The starting design was a 63-residue helical minibinder, set against the strands and nearby loops of a DUF3592 domain-containing protein from Flavobacterium. All structures here are computer models, and every effect on binding was predicted from them, not measured.

Target sequence: MTGVLYLMGLKSWNNRLKEIAFIKQDFGITKGIVTKKKTYKGHSVSLQYFVEGIFYEGKDGFDKKYQNDFEEGDSITIKYSRIKPELIINQFNTNY

Starting binder: MSDRERLEEIFRRMGDEPVYLAFVRGEPVSEDELVLPVAHYGNMSERRARRLVERYIRRRAAA

A model of the two together, with the target as the first chain:
Amino acid sequence: MTGVLYLMGLKSWNNRLKEIAFIKQDFGITKGIVTKKKTYKGHSVSLQYFVEGIFYEGKDGFDKKYQNDFEEGDSITIKYSRIKPELIINQFNTNY
Amino acid sequence: MSDRERLEEIFRRMGDEPVYLAFVRGEPVSEDELVLPVAHYGNMSERRARRLVERYIRRRAAA
């Protein structure tokens, strides 16, 4: 069981790295509204944003050193893929 | 670190962003177009990024 969880974690991280590389190929920068912030047993943020008038929702992590820099309801910046705008990385996720 | 040094680090992180290249070439770029990239690469609020951008432009114009 422990080995399976470790391997599943590696696959999830590798998939995220591919998404980040994809975003970096062709991106824009915009603002998203924080709808949920989780700091207990993880560091994740849920965001709502618009790209060219189309509504999107997305989730991302963030570096714990910024956990007190934003709250639910705040507007924060994101890089979004112009090819696949549901793929995002927010300004407080600096672990790449 | 000073505001100037902070912005220079942020610009370095931007690299070849089109808005930054237009700005350093002296092309017309609104302050609003710089604010979100500065906030993003600087890991800071839009409000703080706006203050840094405004201060930098004023100092550049005075020199």

The binder's third helix lay at the center of the interface. Its His40 nestled among the target's Ile29, Thr77, Ile78, Lys79, Asn90 and Gln91, with Leu36, Pro37, Ala39 and Tyr41 adding contacts from the same helix. Farther out, the binder's Glu17 met the target's Phe27, its Asn43 reached Tyr66 and Phe92, and its Glu46 paired with Lys31. This was the first template, the best design so far, on which substitutions were tried.

The first design made H40F, replacing that central histidine, which also hydrogen-bonded to the target's Thr77. When it was introduced, predicted binding was essentially unchanged. Phenylalanine gave up the hydrogen bond and the target's Ile29 but reached Ile89, apparently an even trade.

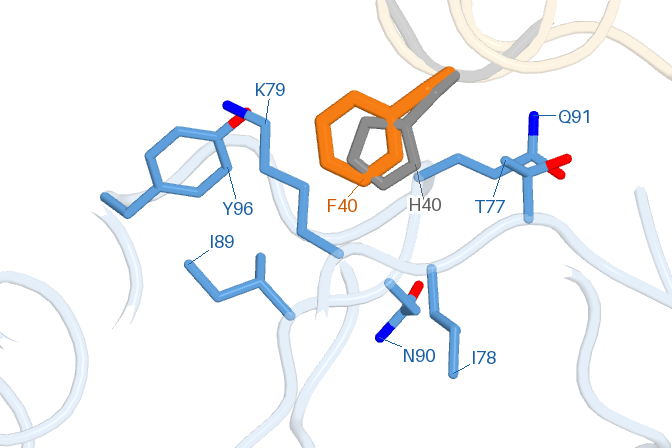
H40F, with the old side chain in gray, the new one in orange, and target residues including Thr77, Lys79 and Ile89 in blue. The close-ups each come from a single predicted structure, whose polar contacts are dashed; the description keeps to bonds found in a majority of the models.

N43Q lengthened a binder loop residue that lay against the target's Tyr66 and Phe92 and hydrogen-bonded to Tyr66 and the Gln91 backbone. Predicted binding went up. Glutamine kept all of these contacts and added the target's Thr94, so its extra methylene probably let the side chain cover more surface. This design became the template.

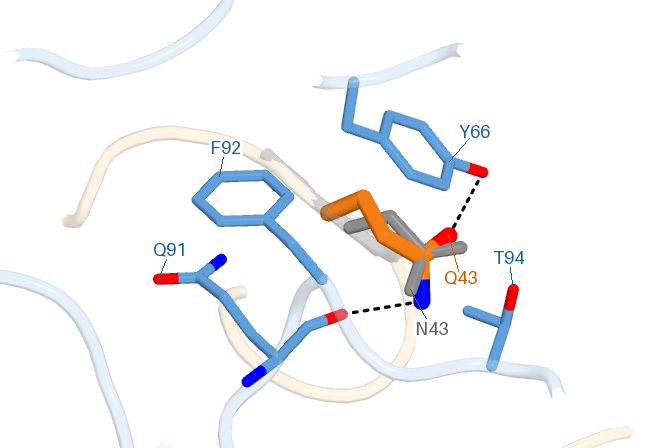
N43Q beside the target's Tyr66, Gln91, Phe92 and Thr94.

H40F was then tried alongside Gln43, with the histidine still bonded to the target's Thr77. The outcome was no real change in computed binding. The ring made the same exchange of contacts as before, and histidine stayed.

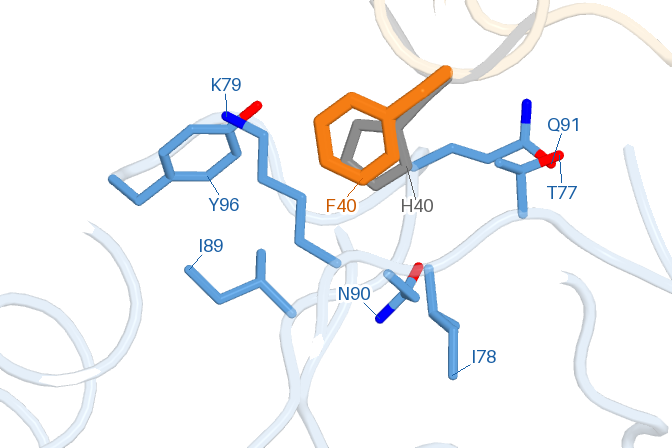
H40F among target residues including Ile78, Ile89 and Asn90.

E17L put a hydrophobic side chain in place of the loop glutamate resting on the target's Phe27. The binder was expected to bind just as tightly. Leucine also leaned on Phe27, suggesting that this contact needed no charge.

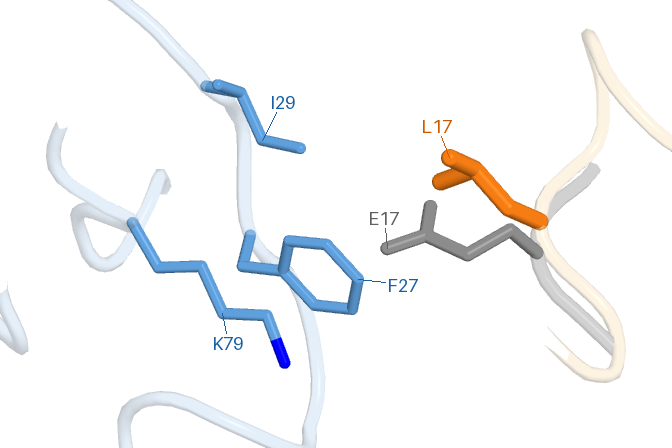
E17L near the target's Phe27, Ile29 and Lys79.

E17K reversed the charge of the same glutamate beside Phe27. It yielded a looser binder in the prediction. Lysine found no lasting contact with the target, perhaps because the target's nearby Lys79 repelled it.

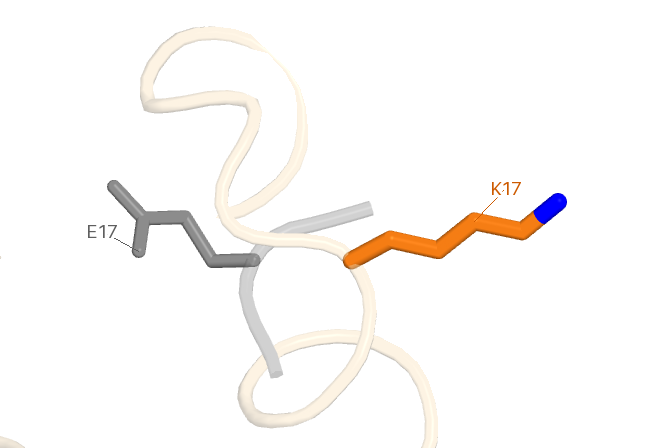
E17K, with the old binder superimposed on the new pose.

A39N enlarged a helix residue whose backbone hydrogen-bonded to the target's Gln91. It was strongly unfavorable for predicted binding. The binder could no longer be placed reliably on the target, so there were no new contacts to interpret. One possibility is that the helix sat too close to leave room for asparagine.

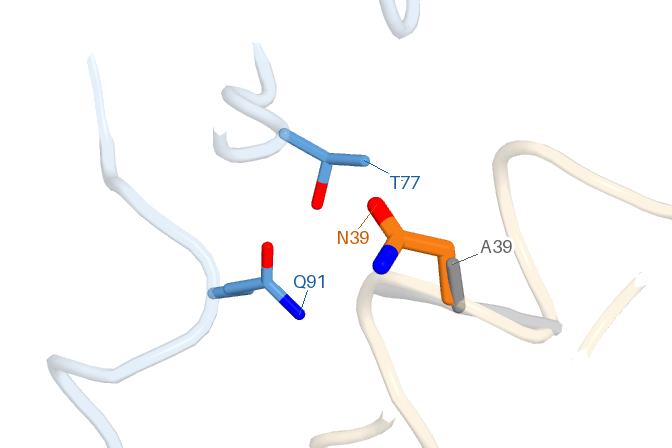
A39N overlaid on the template's pose, by the target's Thr77 and Gln91.

E46Y replaced the fourth-helix glutamate that formed a salt bridge with the target's Lys31. Modelled binding was left about where it was. Tyrosine still lay along Lys31, and a new salt bridge between the binder's Glu17 and the target's Lys79 may have offset the lost one. The template kept Glu46.

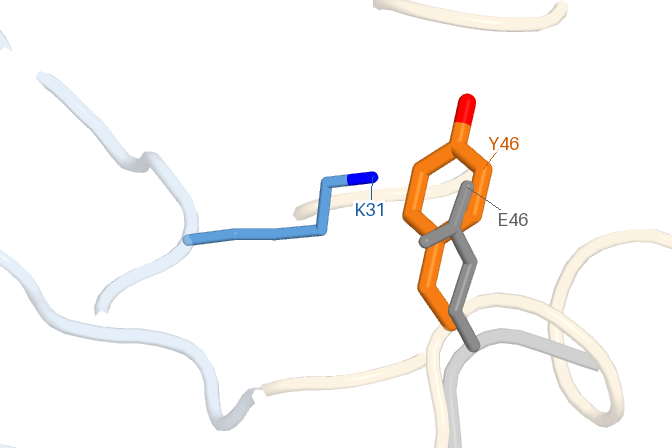
E46Y next to the target's Lys31.

Q43Y swapped out the glutamine that touched the target's Tyr66, Phe92 and Thr94 and bonded to Tyr66 and Gln91. Predicted binding stayed put. Tyrosine lost the hydrogen bonds and Phe92 while keeping contact with Tyr66 and Thr94, so its broad ring may have made up the difference.

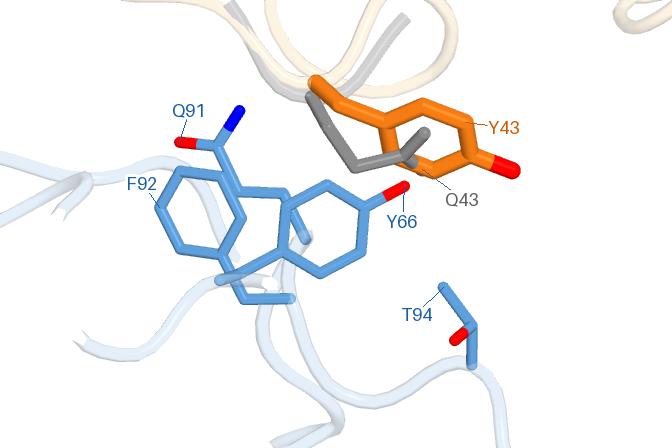
Q43Y with the target's Tyr66, Gln91, Phe92 and Thr94.

A39P returned to the alanine whose backbone bonded to the target's Gln91. The result was a large loss of predicted binding, again with no dependable placement of the binder. Proline lacks a backbone NH and can distort a helix. Together with asparagine, it suggested that this position needs a small residue comfortable in a helix.

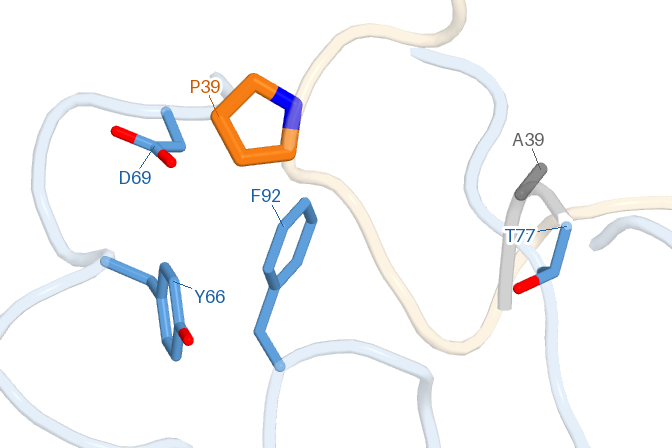
A39P overlaid on the template's pose, near the target's Tyr66, Asp69, Thr77 and Phe92.

P37S changed a third-helix proline that rested against the target's Ile29. With it, the binder was expected to bind more tightly. Serine only grazed Ile29, and the binder's Leu36 lost touch with the target's Thr30, so the contacts do not explain the gain. Removing proline may have relaxed the helix. Ser37 joined Gln43 in the template.

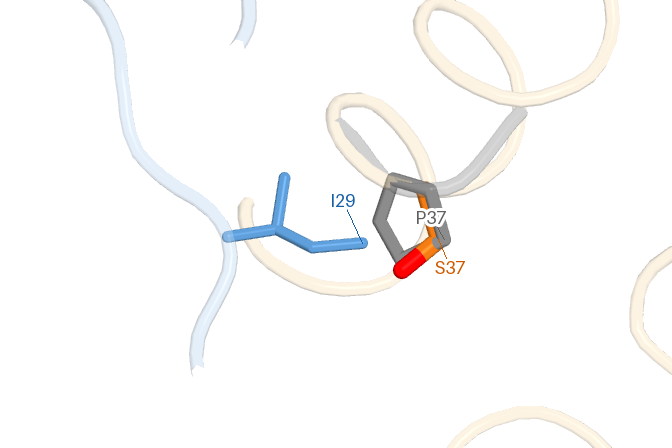
P37S beside the target's Ile29.

E17Q removed the charge from the glutamate on the target's Phe27 while preserving its shape. It yielded a binder predicted to match the template. Glutamine held on to Phe27, as leucine had, and was not carried forward.

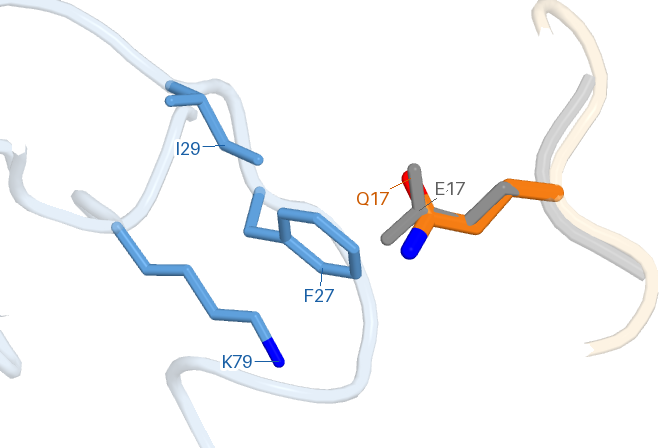
E17Q with the target's Phe27, Ile29 and Lys79.

L36I moved the branch point of a side chain that now touched only the target's Lys31. It was neutral for computed binding. Isoleucine kept Lys31 and added the target's Ile29, evidently too little to matter, and leucine remained.

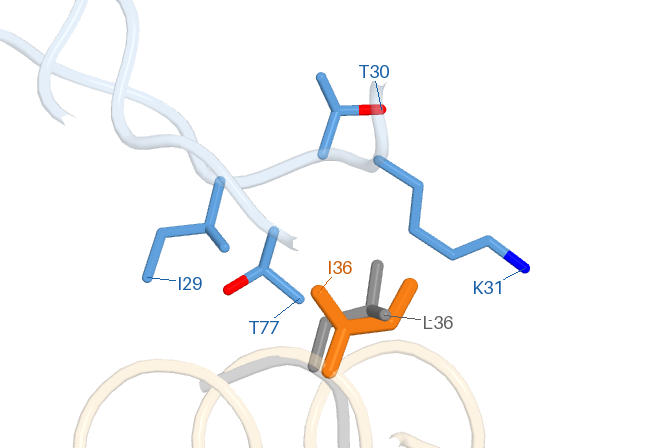
L36I by the target's Ile29, Thr30, Lys31 and Thr77.

H40F came up again, with the histidine still in its original surroundings and bonded to the target's Thr77. When it was introduced into this template, predicted binding improved. Phenylalanine again traded that bond and Ile29 for the target's Ile89, but now reached Tyr96 too. Elsewhere, the binder's Glu17 formed a salt bridge with the target's Lys79, its Leu36 gained Ile29 and Thr30, and its Gln43 let go of Thr94.

Only P37S separated this design from the previous H40F attempt, so serine probably allowed the helix to seat the hydrophobic ring better. A substitution's value can depend on its neighbors. The template now carried Ser37, Phe40 and Gln43.

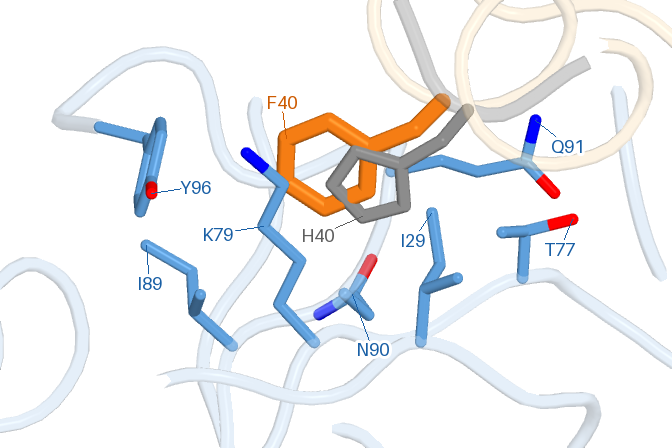
H40F amid target residues including Thr77, Lys79, Ile89 and Tyr96.

Q43F replaced the glutamine lying against the target's Tyr66 and Phe92 and bonded to Tyr66 and Gln91. Modelled binding held steady. Phenylalanine touched both aromatic residues without any hydrogen bonds, another hint that packing could stand in for polar contacts here. Glutamine was retained.

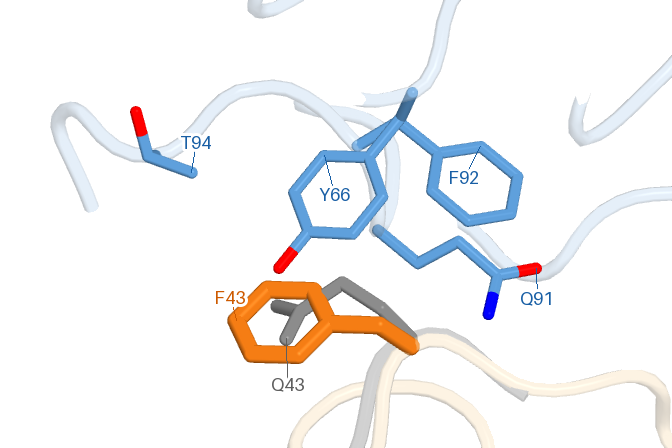
Q43F near the target's Tyr66, Gln91, Phe92 and Thr94.

E33Q neutralized a third-helix glutamate that only brushed the target's Ile29. The outcome was a loss of predicted binding. Gln33 hydrogen-bonded to the Ile29 backbone, the binder's Phe40 backbone bonded to the target's Thr77, and its Gln43 regained Thr94. However, the binder's Leu36 and Tyr41 came away from the target's Ile29 and Tyr96, respectively. The lost packing, or the lost negative charge, may have outweighed the new bonds.

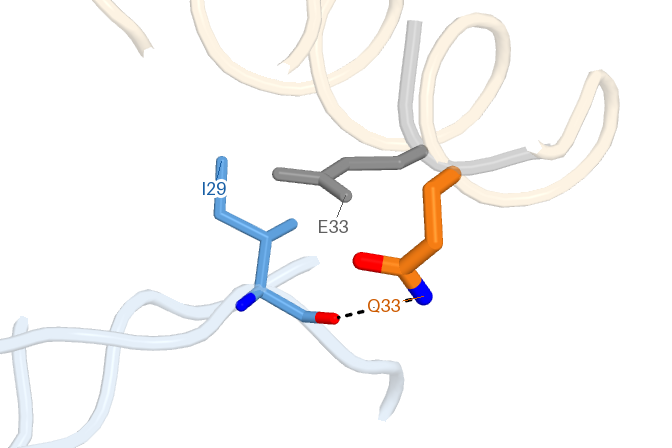
E33Q alongside the target's Ile29.

E17R changed the glutamate that now both touched the target's Phe27 and paired with Lys79. It yielded a far looser binder in the prediction. Arginine kept Phe27 but lost the salt bridge, probably setting like charges near each other. The binder's Phe40 gained a backbone bond to the target's Thr77 but left Tyr96, and its Leu36 parted from Thr30 and Thr77.

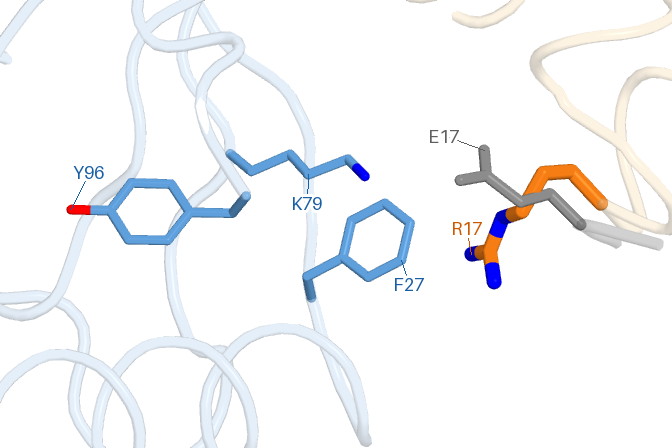
E17R with the target's Phe27, Lys79 and Tyr96.

E17Y put an aromatic ring in place of the same glutamate, partner to Phe27 and Lys79. It was strongly unfavorable for predicted binding. Tyrosine touched the target's Phe27 and Ile29, the binder's Phe40 backbone bonded to Thr77, and its Gln43 reached Thr94. Yet the salt bridge was gone, the binder's Leu36 lost Ile29, and its Phe40 and Tyr41 both lost the target's Tyr96. Uncharged residues had been tolerated here before the bridge formed, so the bridge may have become important, though tyrosine's bulk could also have hurt.

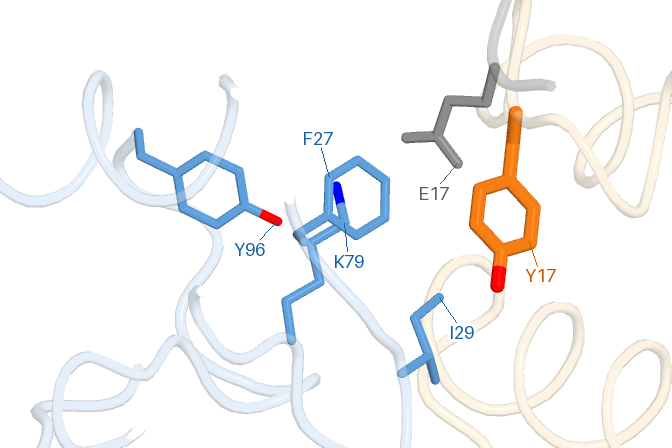
E17Y among the target's Phe27, Ile29, Lys79 and Tyr96.

The best design overall combined P37S, H40F and N43Q. It was predicted to bind far better than the starting design, with a confidently modelled interface.

Final binder: MSDRERLEEIFRRMGDEPVYLAFVRGEPVSEDELVLSVAFYGQMSERRARRLVERYIRRRAAA

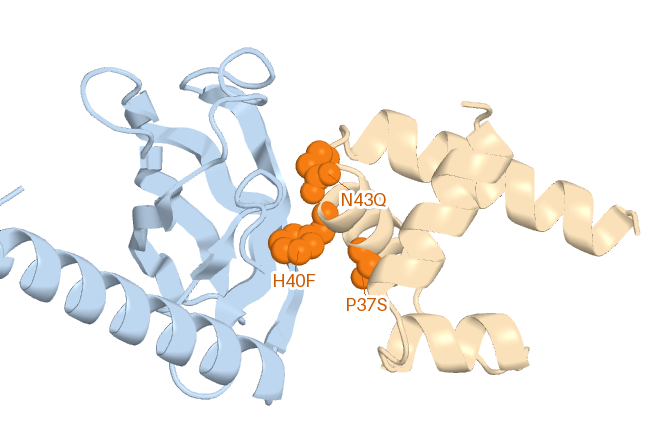
The final complex, with the target in pale blue, the binder in pale orange, and the side chains changed by P37S, H40F and N43Q as orange spheres.

For this target, the predictions favor a helix lying closely against the strands. At binder position 40 they favor phenylalanine, reaching the target's Ile89 and Tyr96, provided that position 37 holds serine instead of proline. Position 39 is best left as alanine, its backbone bonding to the target's Gln91, as does that of the binder's Met44. A branched hydrophobic residue suits position 36, while Tyr41, never varied, engages the target's Lys79 and Tyr96.

Around that core, binder position 43 appears to want more reach than asparagine offers, from glutamine or an aromatic ring beside the target's Tyr66. Glutamate is favored at 17, facing the target's Lys79, and at 33, while either glutamate or tyrosine serves at 46 against the target's Lys31. The predictions argue against a positive charge or tyrosine at 17, asparagine or proline at 39, and changes that add hydrogen bonds while loosening the packing around the target's Tyr96.